The target is the pyocin activator protein PrtN from an unclassified Planctomycetota bacterium, or possibly one domain of it. Its mostly helical binding site combines hydrophobic patches with charged side chains, and the binder is a 63-residue miniprotein that presents two helices to it. All structures and binding outcomes here come from calculation, and none has been measured.

Target sequence: MSSNSEVKSIGIIKDLAELPLGAIISEDALAKIFDRHQVSVKRAVERKELPPSVRLFGEPVWTAGTLIAHLEKRLRVAADEQTKLEKRIGELTA

Starting binder: MSEELERKIEIYAKAFLFYQRRFEEAVARGDSEEEVDESFSMMIHYFALAVKYARKLAKEEQQ

Here is the predicted structure of the unmutated complex.
Amino acid sequence: MSSNSEVKSIGIIKDLAELPLGAIISEDALAKIFDRHQVSVKRAVERKELPPSVRLFGEPVWTAGTLIAHLEKRLRVAADEQTKLEKRIGELTA
Amino acid sequence: MSEELERKIEIYAKAFLFYQRRFEEAVARGDSEEEVDESFSMMIHYFALAVKYARKLAKEEQQ
Repeated sequence: MSSNSEVKSIGIIKDLAELPLGAIISEDALAKIFDRHQVSVKRAVERKELPPSVRLFGEPVWTAGTLIAHLEKRLRVAADEQTKLEKRIGELTA
Repeated sequence: MSEELERKIEIYAKAFLFYQRRFEEAVARGDSEEEVDESFSMMIHYFALAVKYARKLAKEEQQ
């Protein structure tokens, strides 16, 4: 059971990683990855957990490139914050 | 190298699924917005890690 879901998730992740950067990802496709109930994608954009969409014929979409760039930036910010915390702890305990 | 990348993708995909389930359960229970937001944030974090290593793997396989 969980192994089957794991295989599907790895497949989706690898597919995203290999998409052309201009590939279009619909709001529905993005929701299916993260939120099967579809409510949280709009909220996640408002909270900046996901990048803002662009409009394609009135529909909210993302490019693979903007999504991937956002994810990479998120990790860099998280790593930078961890480094700052470790430096502060080291200074306080010195 | 490609073996290590596959393992990292697998580890982070497992963490992604853990927080995806936690997020879905929090929504279904009607948990606080804080719990829902935190589980979503953790889910996205591990998805990003999995994608990072999947992109490294794809680049190395392209040569």

Each mutant is built on, and compared with, the current lead, meaning the best design so far. Target residues are marked as such, and all others belong to the binder.

What happens with K14->R on helix 1 and F40->D on helix 2? Computed binding holds about level, and the start remains the lead. R14 forms a salt bridge with target E6, which lysine only packed against. D40 trades packing on target A44 and E49 for salt bridges to target R36 and R47. Losses elsewhere, including E33's bridge to target R43, may offset these gains.

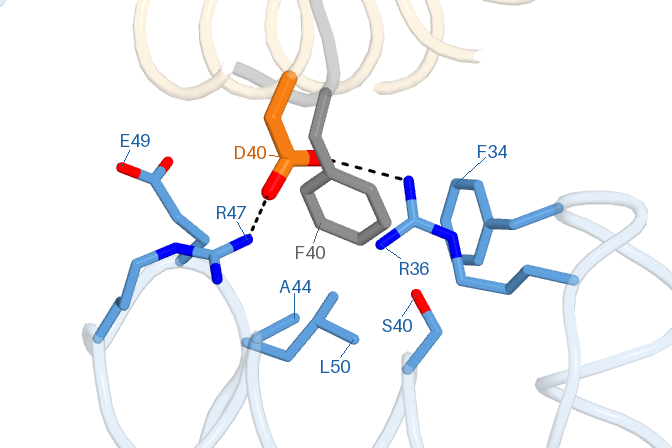
F40->D near target R36 and R47, with the old side chain gray, the new one orange and target residues blue. Each close-up shows one of several predicted models, with close polar atoms joined by dashes; the description keeps to bonds found in a majority of the models.

How do A13->V, K14->R and V51->L fare? This mutant is a better predicted binder, and all three mutations carry forward. On helix 2, L51 settles against target I13, L16 and A17, which valine hardly reached. V13 adds target E6 to its contact with target I10, and R14 again bridges to target E6. Fuller hydrophobic packing is a plausible cause, though no mutation is tested alone.

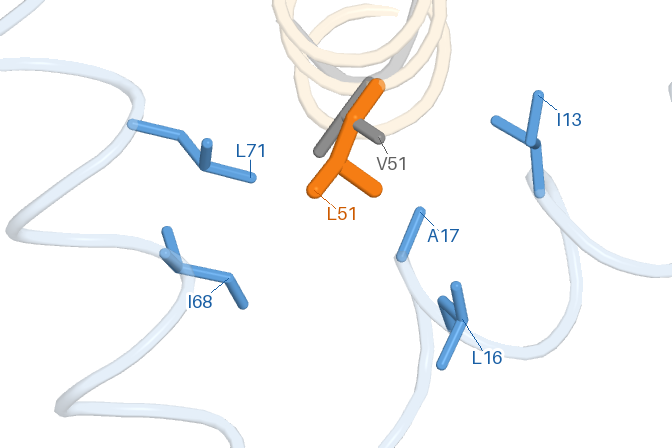
V51->L beside target I13, L16 and A17.

What about Q20->L with A48->M? The calculation strongly disfavors the pair and finds no reliable binding arrangement. In the current lead, Q20 hydrogen-bonds to the backbone of target I33, which a leucine side chain cannot do. A48 rests against target L71 and L75, where methionine may be too long.

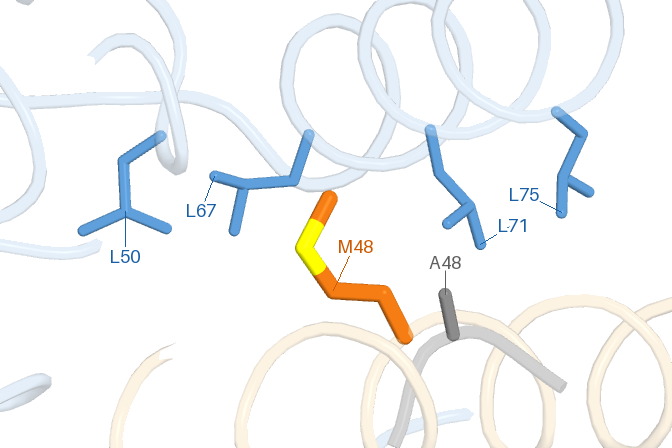
A48->M near target L71 and L75.

What do E33->Q and F47->V do on helix 2? Computed binding drops sharply. F47 spans a hydrophobic pocket formed by target I13, L16, I33, F34 and L71, while valine reaches only I13 and F34 there, probably leaving it underfilled. Q33 also reduces a salt bridge with target R43 to a hydrogen bond.

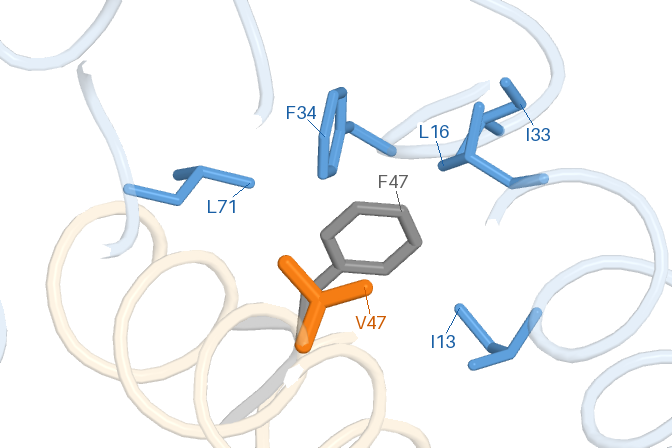
F47->V among target I13, L16, I33, F34 and L71.

How does helix 1 respond to I9->L and F16->L? The result is a poorer predicted binder. Position 9 shifts from target I10 to target K14, and position 16 leaves target F34 and only grazes target I13. Both remain hydrophobic, so shape seems to matter here.

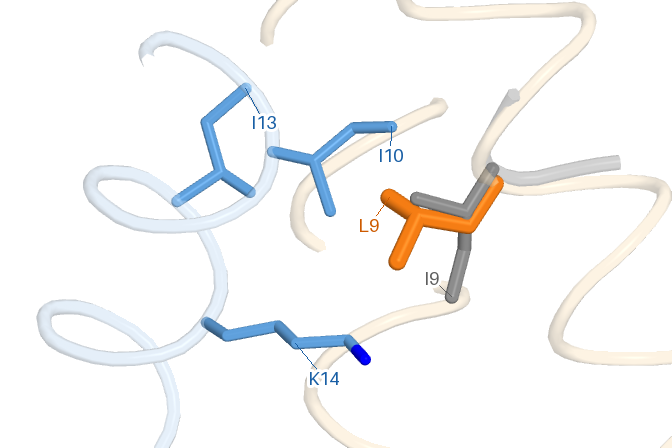
I9->L near target I10, I13 and K14.

And I9->F, F40->V and L49->F together? Computed binding goes down a long way. F9 spreads over target I10, I13 and K14, and F49 keeps leucine's contact with target L75. V40 touches target S40 in place of target A44, while S41 and I44 lose contacts with target R74. The contacts reveal no clear culprit.

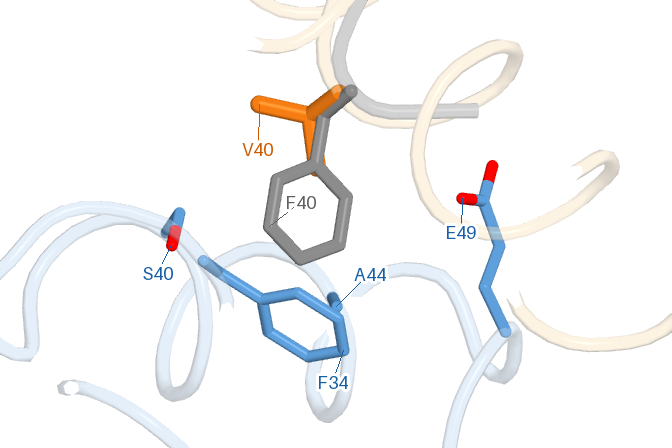
F40->V near target S40 and A44.

What comes of E6->Y and A48->E? The mutant is a much poorer predicted binder, with no trustworthy placement on the target. Tyrosine cannot keep E6's salt bridge to target K14. Glutamate would bring a charge up against target L71 and L75, which is probably costly.

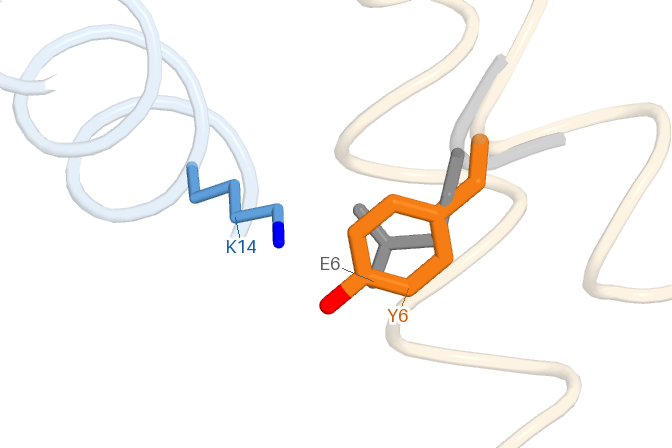
E6->Y near target K14, with the variant laid onto the earlier design's pose.

How do F47->W and R55->F compare with the current lead? Both together are heavily disfavored by the calculation. W47 touches the same pocket residues as phenylalanine, though its larger ring may strain the fit. Further along helix 2, F55 still meets target I68 but gives up arginine's packing on target A17 and its salt bridge to target E72.

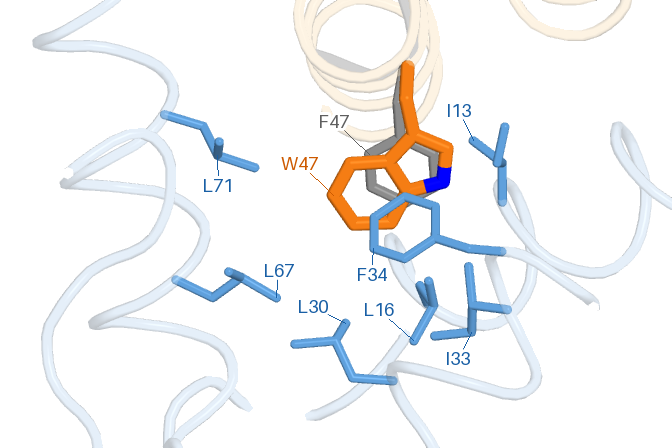
F47->W among target I13, L16, I33, F34 and L71.

What if helix 2 takes F47->Y, L49->V and L51->Y? Computed binding falls steeply, and the model cannot settle on a complex. The tyrosines would push hydroxyl groups into the hydrophobic surface around target I13 and L16, a likely mismatch. Valine may also fall short of target L75, which L49 touches.

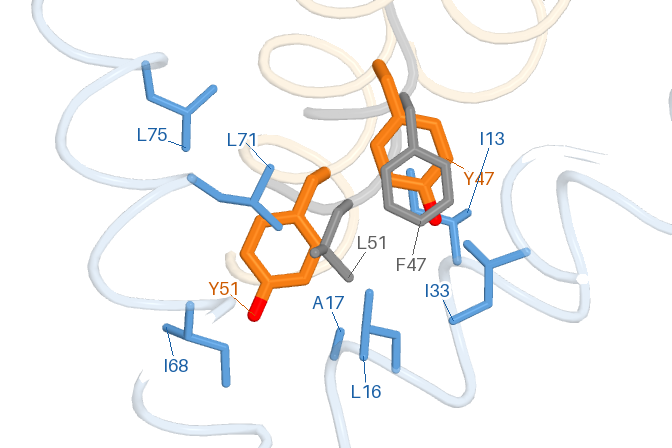
L51->Y and F47->Y near target I13, L16, A17 and L71.

Where do F16->L and A50->I leave things? They give a far poorer predicted binder whose position is uncertain. F16 ordinarily lies against target F34, and A50 against target I13. Removing a ring from the first spot while adding bulk at the second may spoil the fit between the surfaces.

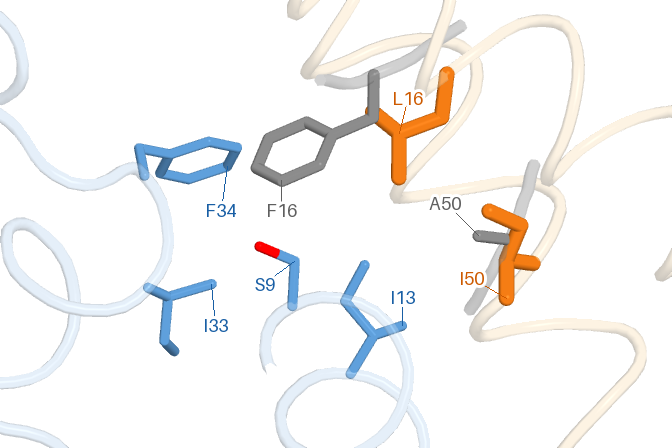
F16->L and A50->I near target I13 and F34.

What is the effect of L17->N and Q20->A on helix 1? The calculation disfavors them by a wide margin. N17 replaces packing on target S5 and E6 with a hydrogen bond to target S9. A20 loses glutamine's bond to target I33, although its backbone bonds to target R36. The new bonds apparently fail to compensate.

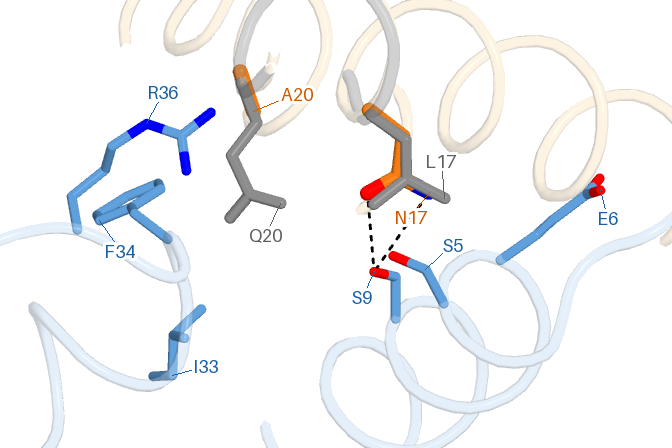
L17->N and Q20->A near target S5, E6, S9, I33 and R36.

How about I9->M, Q20->Y and A58->R? Computed binding is much lower. M9 moves from target I10 to target K14. Y20 swaps the bond to target I33 for packing on target F34 and D35 and a hydrogen bond to the latter, and R58 reaches target E18, which alanine scarcely met. These reasonable-looking contacts leave the drop unexplained.

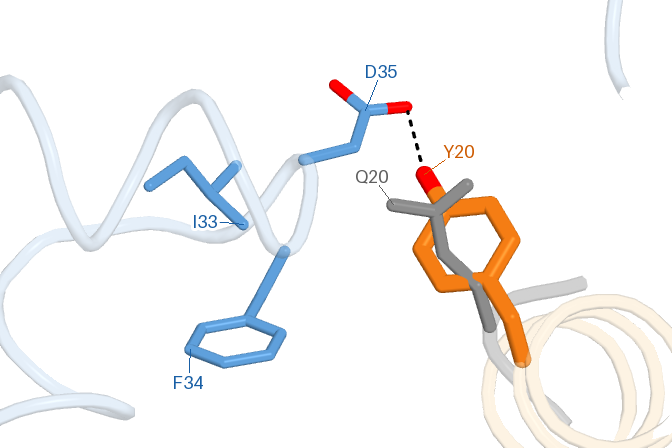
Q20->Y near target I33, F34 and D35.

What follows from F23->W and F47->M? The pair is disfavored by the calculation. On helix 1, W23 stays on target S40 and exchanges target D35 for target R36. M47 keeps only target F34 and L71 in the pocket, suggesting that a flexible chain fills it less well than phenylalanine's ring.

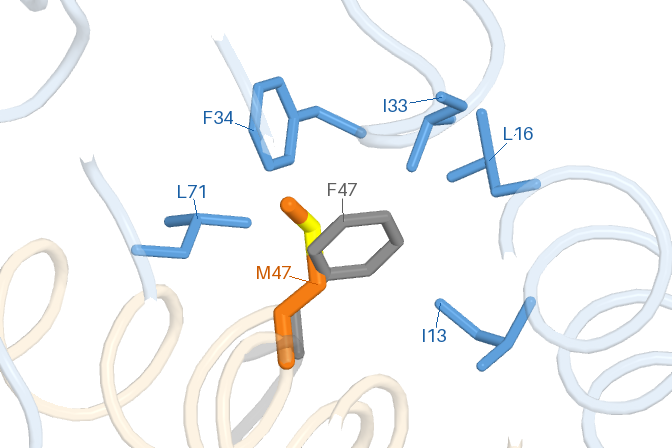
F47->M among target I13, L16, I33, F34 and L71.

What do E6->R, S41->G and M43->Q bring? Computed binding is essentially unchanged, so the current lead stays. R6 faces target K14 with a like charge in place of a salt bridge, and G41 loses serine's hydrogen bonds to target E49 and R74. Q43 keeps methionine's packing on target F34 and adds hydrogen bonds to that residue's backbone and to target R36, perhaps balancing the losses.

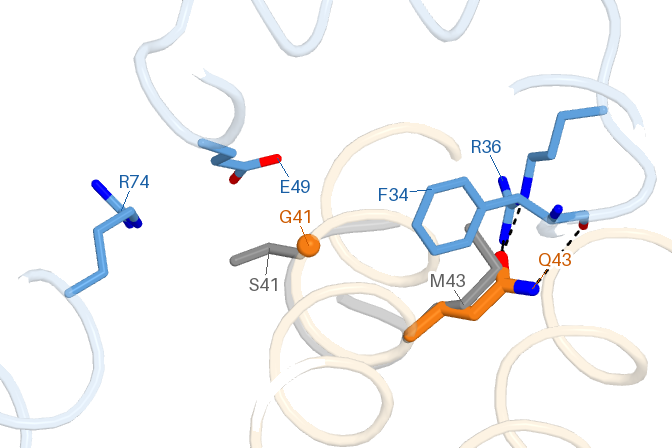
M43->Q and S41->G near target F34, R36, E49 and R74.

What happens when F40->D is paired with K52->H? Computed binding goes up, and this mutant becomes the current lead. D40 again leaves target A44 and bridges to target R36 and R47. H52 keeps lysine's contact with target L75 while packing on and hydrogen-bonding to target E72. The earlier mutant with F40->D was neutral, so histidine may be important, but the backgrounds differ.

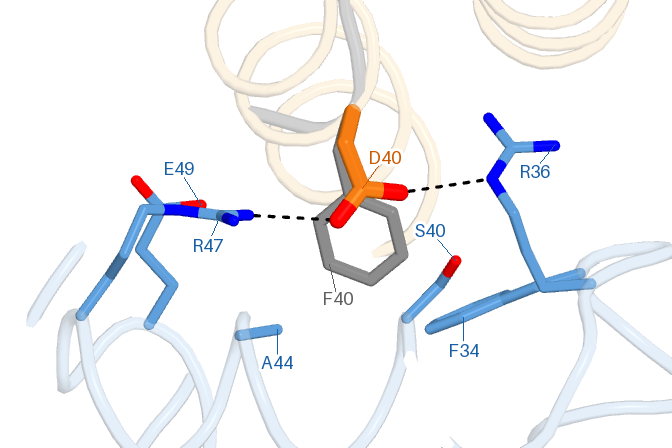
F40->D near target R36, A44 and R47.

How do F23->A and E24->K play out on helix 1? The calculation favors them, and both join the current lead. E24 sat near target D35, negative against negative, whereas K24 forms a salt bridge with it, the likeliest source of the gain. A23 largely withdraws from target R36, and D40 trades its bridge to target R47 for a hydrogen bond to target S40.

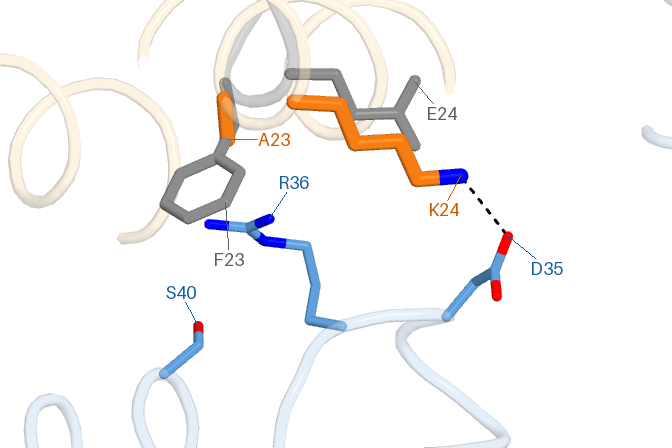
E24->K and F23->A near target D35, R36 and S40.

What about A23->H with D37->M? This is a poorer predicted binder. H23 gains packing and a hydrogen bond with target R36. M37 still touches target R47 but cannot make aspartate's salt bridges to target R43 and R47, and E33's bridge disappears too. The lost charge pairing probably outweighs the new contact.

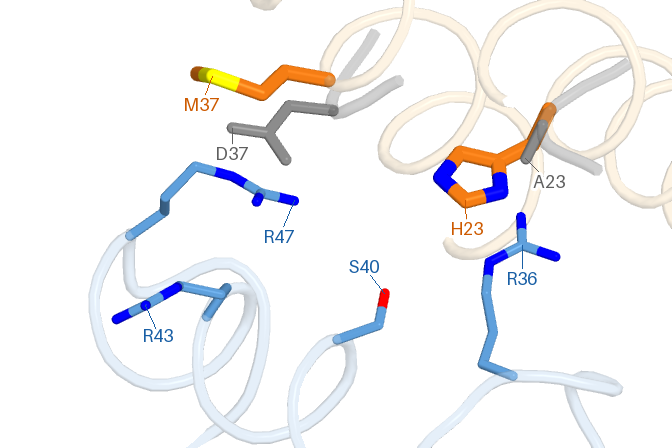
D37->M and A23->H near target R36, R43 and R47.

How do R14->N, H45->Y and A48->L fare? Computed binding goes down. N14 has a hydrogen bond to target E6 where arginine had a salt bridge, and position 45 stays peripheral with either ring. L48 loses target L75 while F47 loses target L71, hinting that extra bulk at 48 disturbs nearby packing.

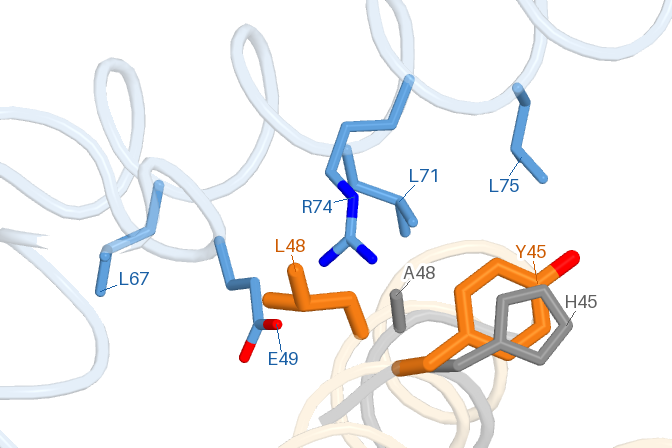
A48->L and H45->Y near target L71, R74 and L75.

What results from V27->I and A48->P? The calculation disfavors this mutant. Position 27 only brushes target R36 either way, and P48 keeps alanine's contacts with target L71 and L75. H52 stops packing on target E72, but the contacts explain little. Proline lacks the backbone NH that helices rely on and may distort helix 2.

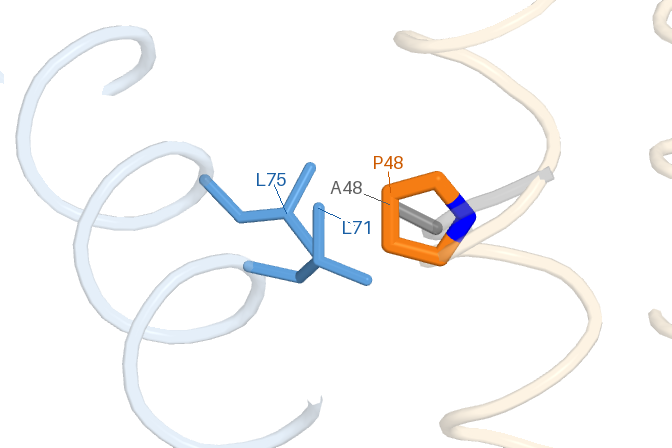
A48->P beside target L71 and L75.

The best design overall is a far better predicted binder than the start, with a confidently modelled interface. It carries A13->V, K14->R, F23->A, E24->K, F40->D, V51->L and K52->H.

Final binder: MSEELERKIEIYVRAFLFYQRRAKEAVARGDSEEEVDESDSMMIHYFALALHYARKLAKEEQQ

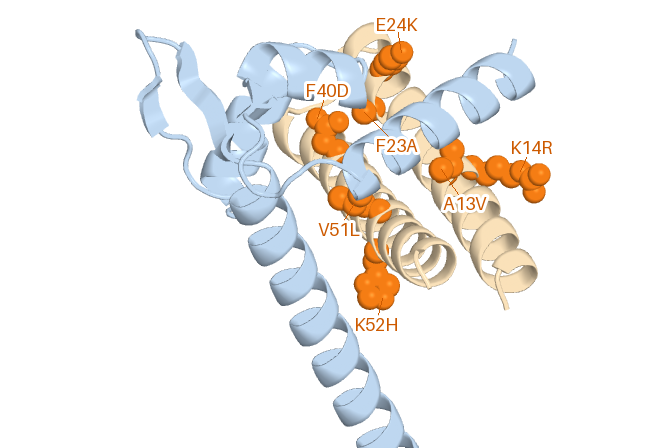
The final complex, with the target pale blue, the binder pale orange and side chains that differ from the start as orange spheres.

So what does this target want? Mutations always come in groups, so single-position lessons are inferences. The predictions favor a snug hydrophobic center, with F47 in the pocket around target L16, F34 and L71, L51 beside it, and small alanines at 48 and 50. On helix 1, I9 and V13 cover target I10, F16 meets target F34, L17 packs on the target's first helix, and Q20 offers a hydrogen bond to the target backbone.

Around that center, the predictions favor matching charges and polar groups: acidic E33, D37 and D40 facing target R43, R47 and R36, basic R14, K24 and R55 facing target E6, D35 and E72, and H52 hydrogen-bonding to target E72. They argue against replacing F47 or Q20, putting bulk, charge or proline at 48, and giving up the salt bridges of D37 or R55.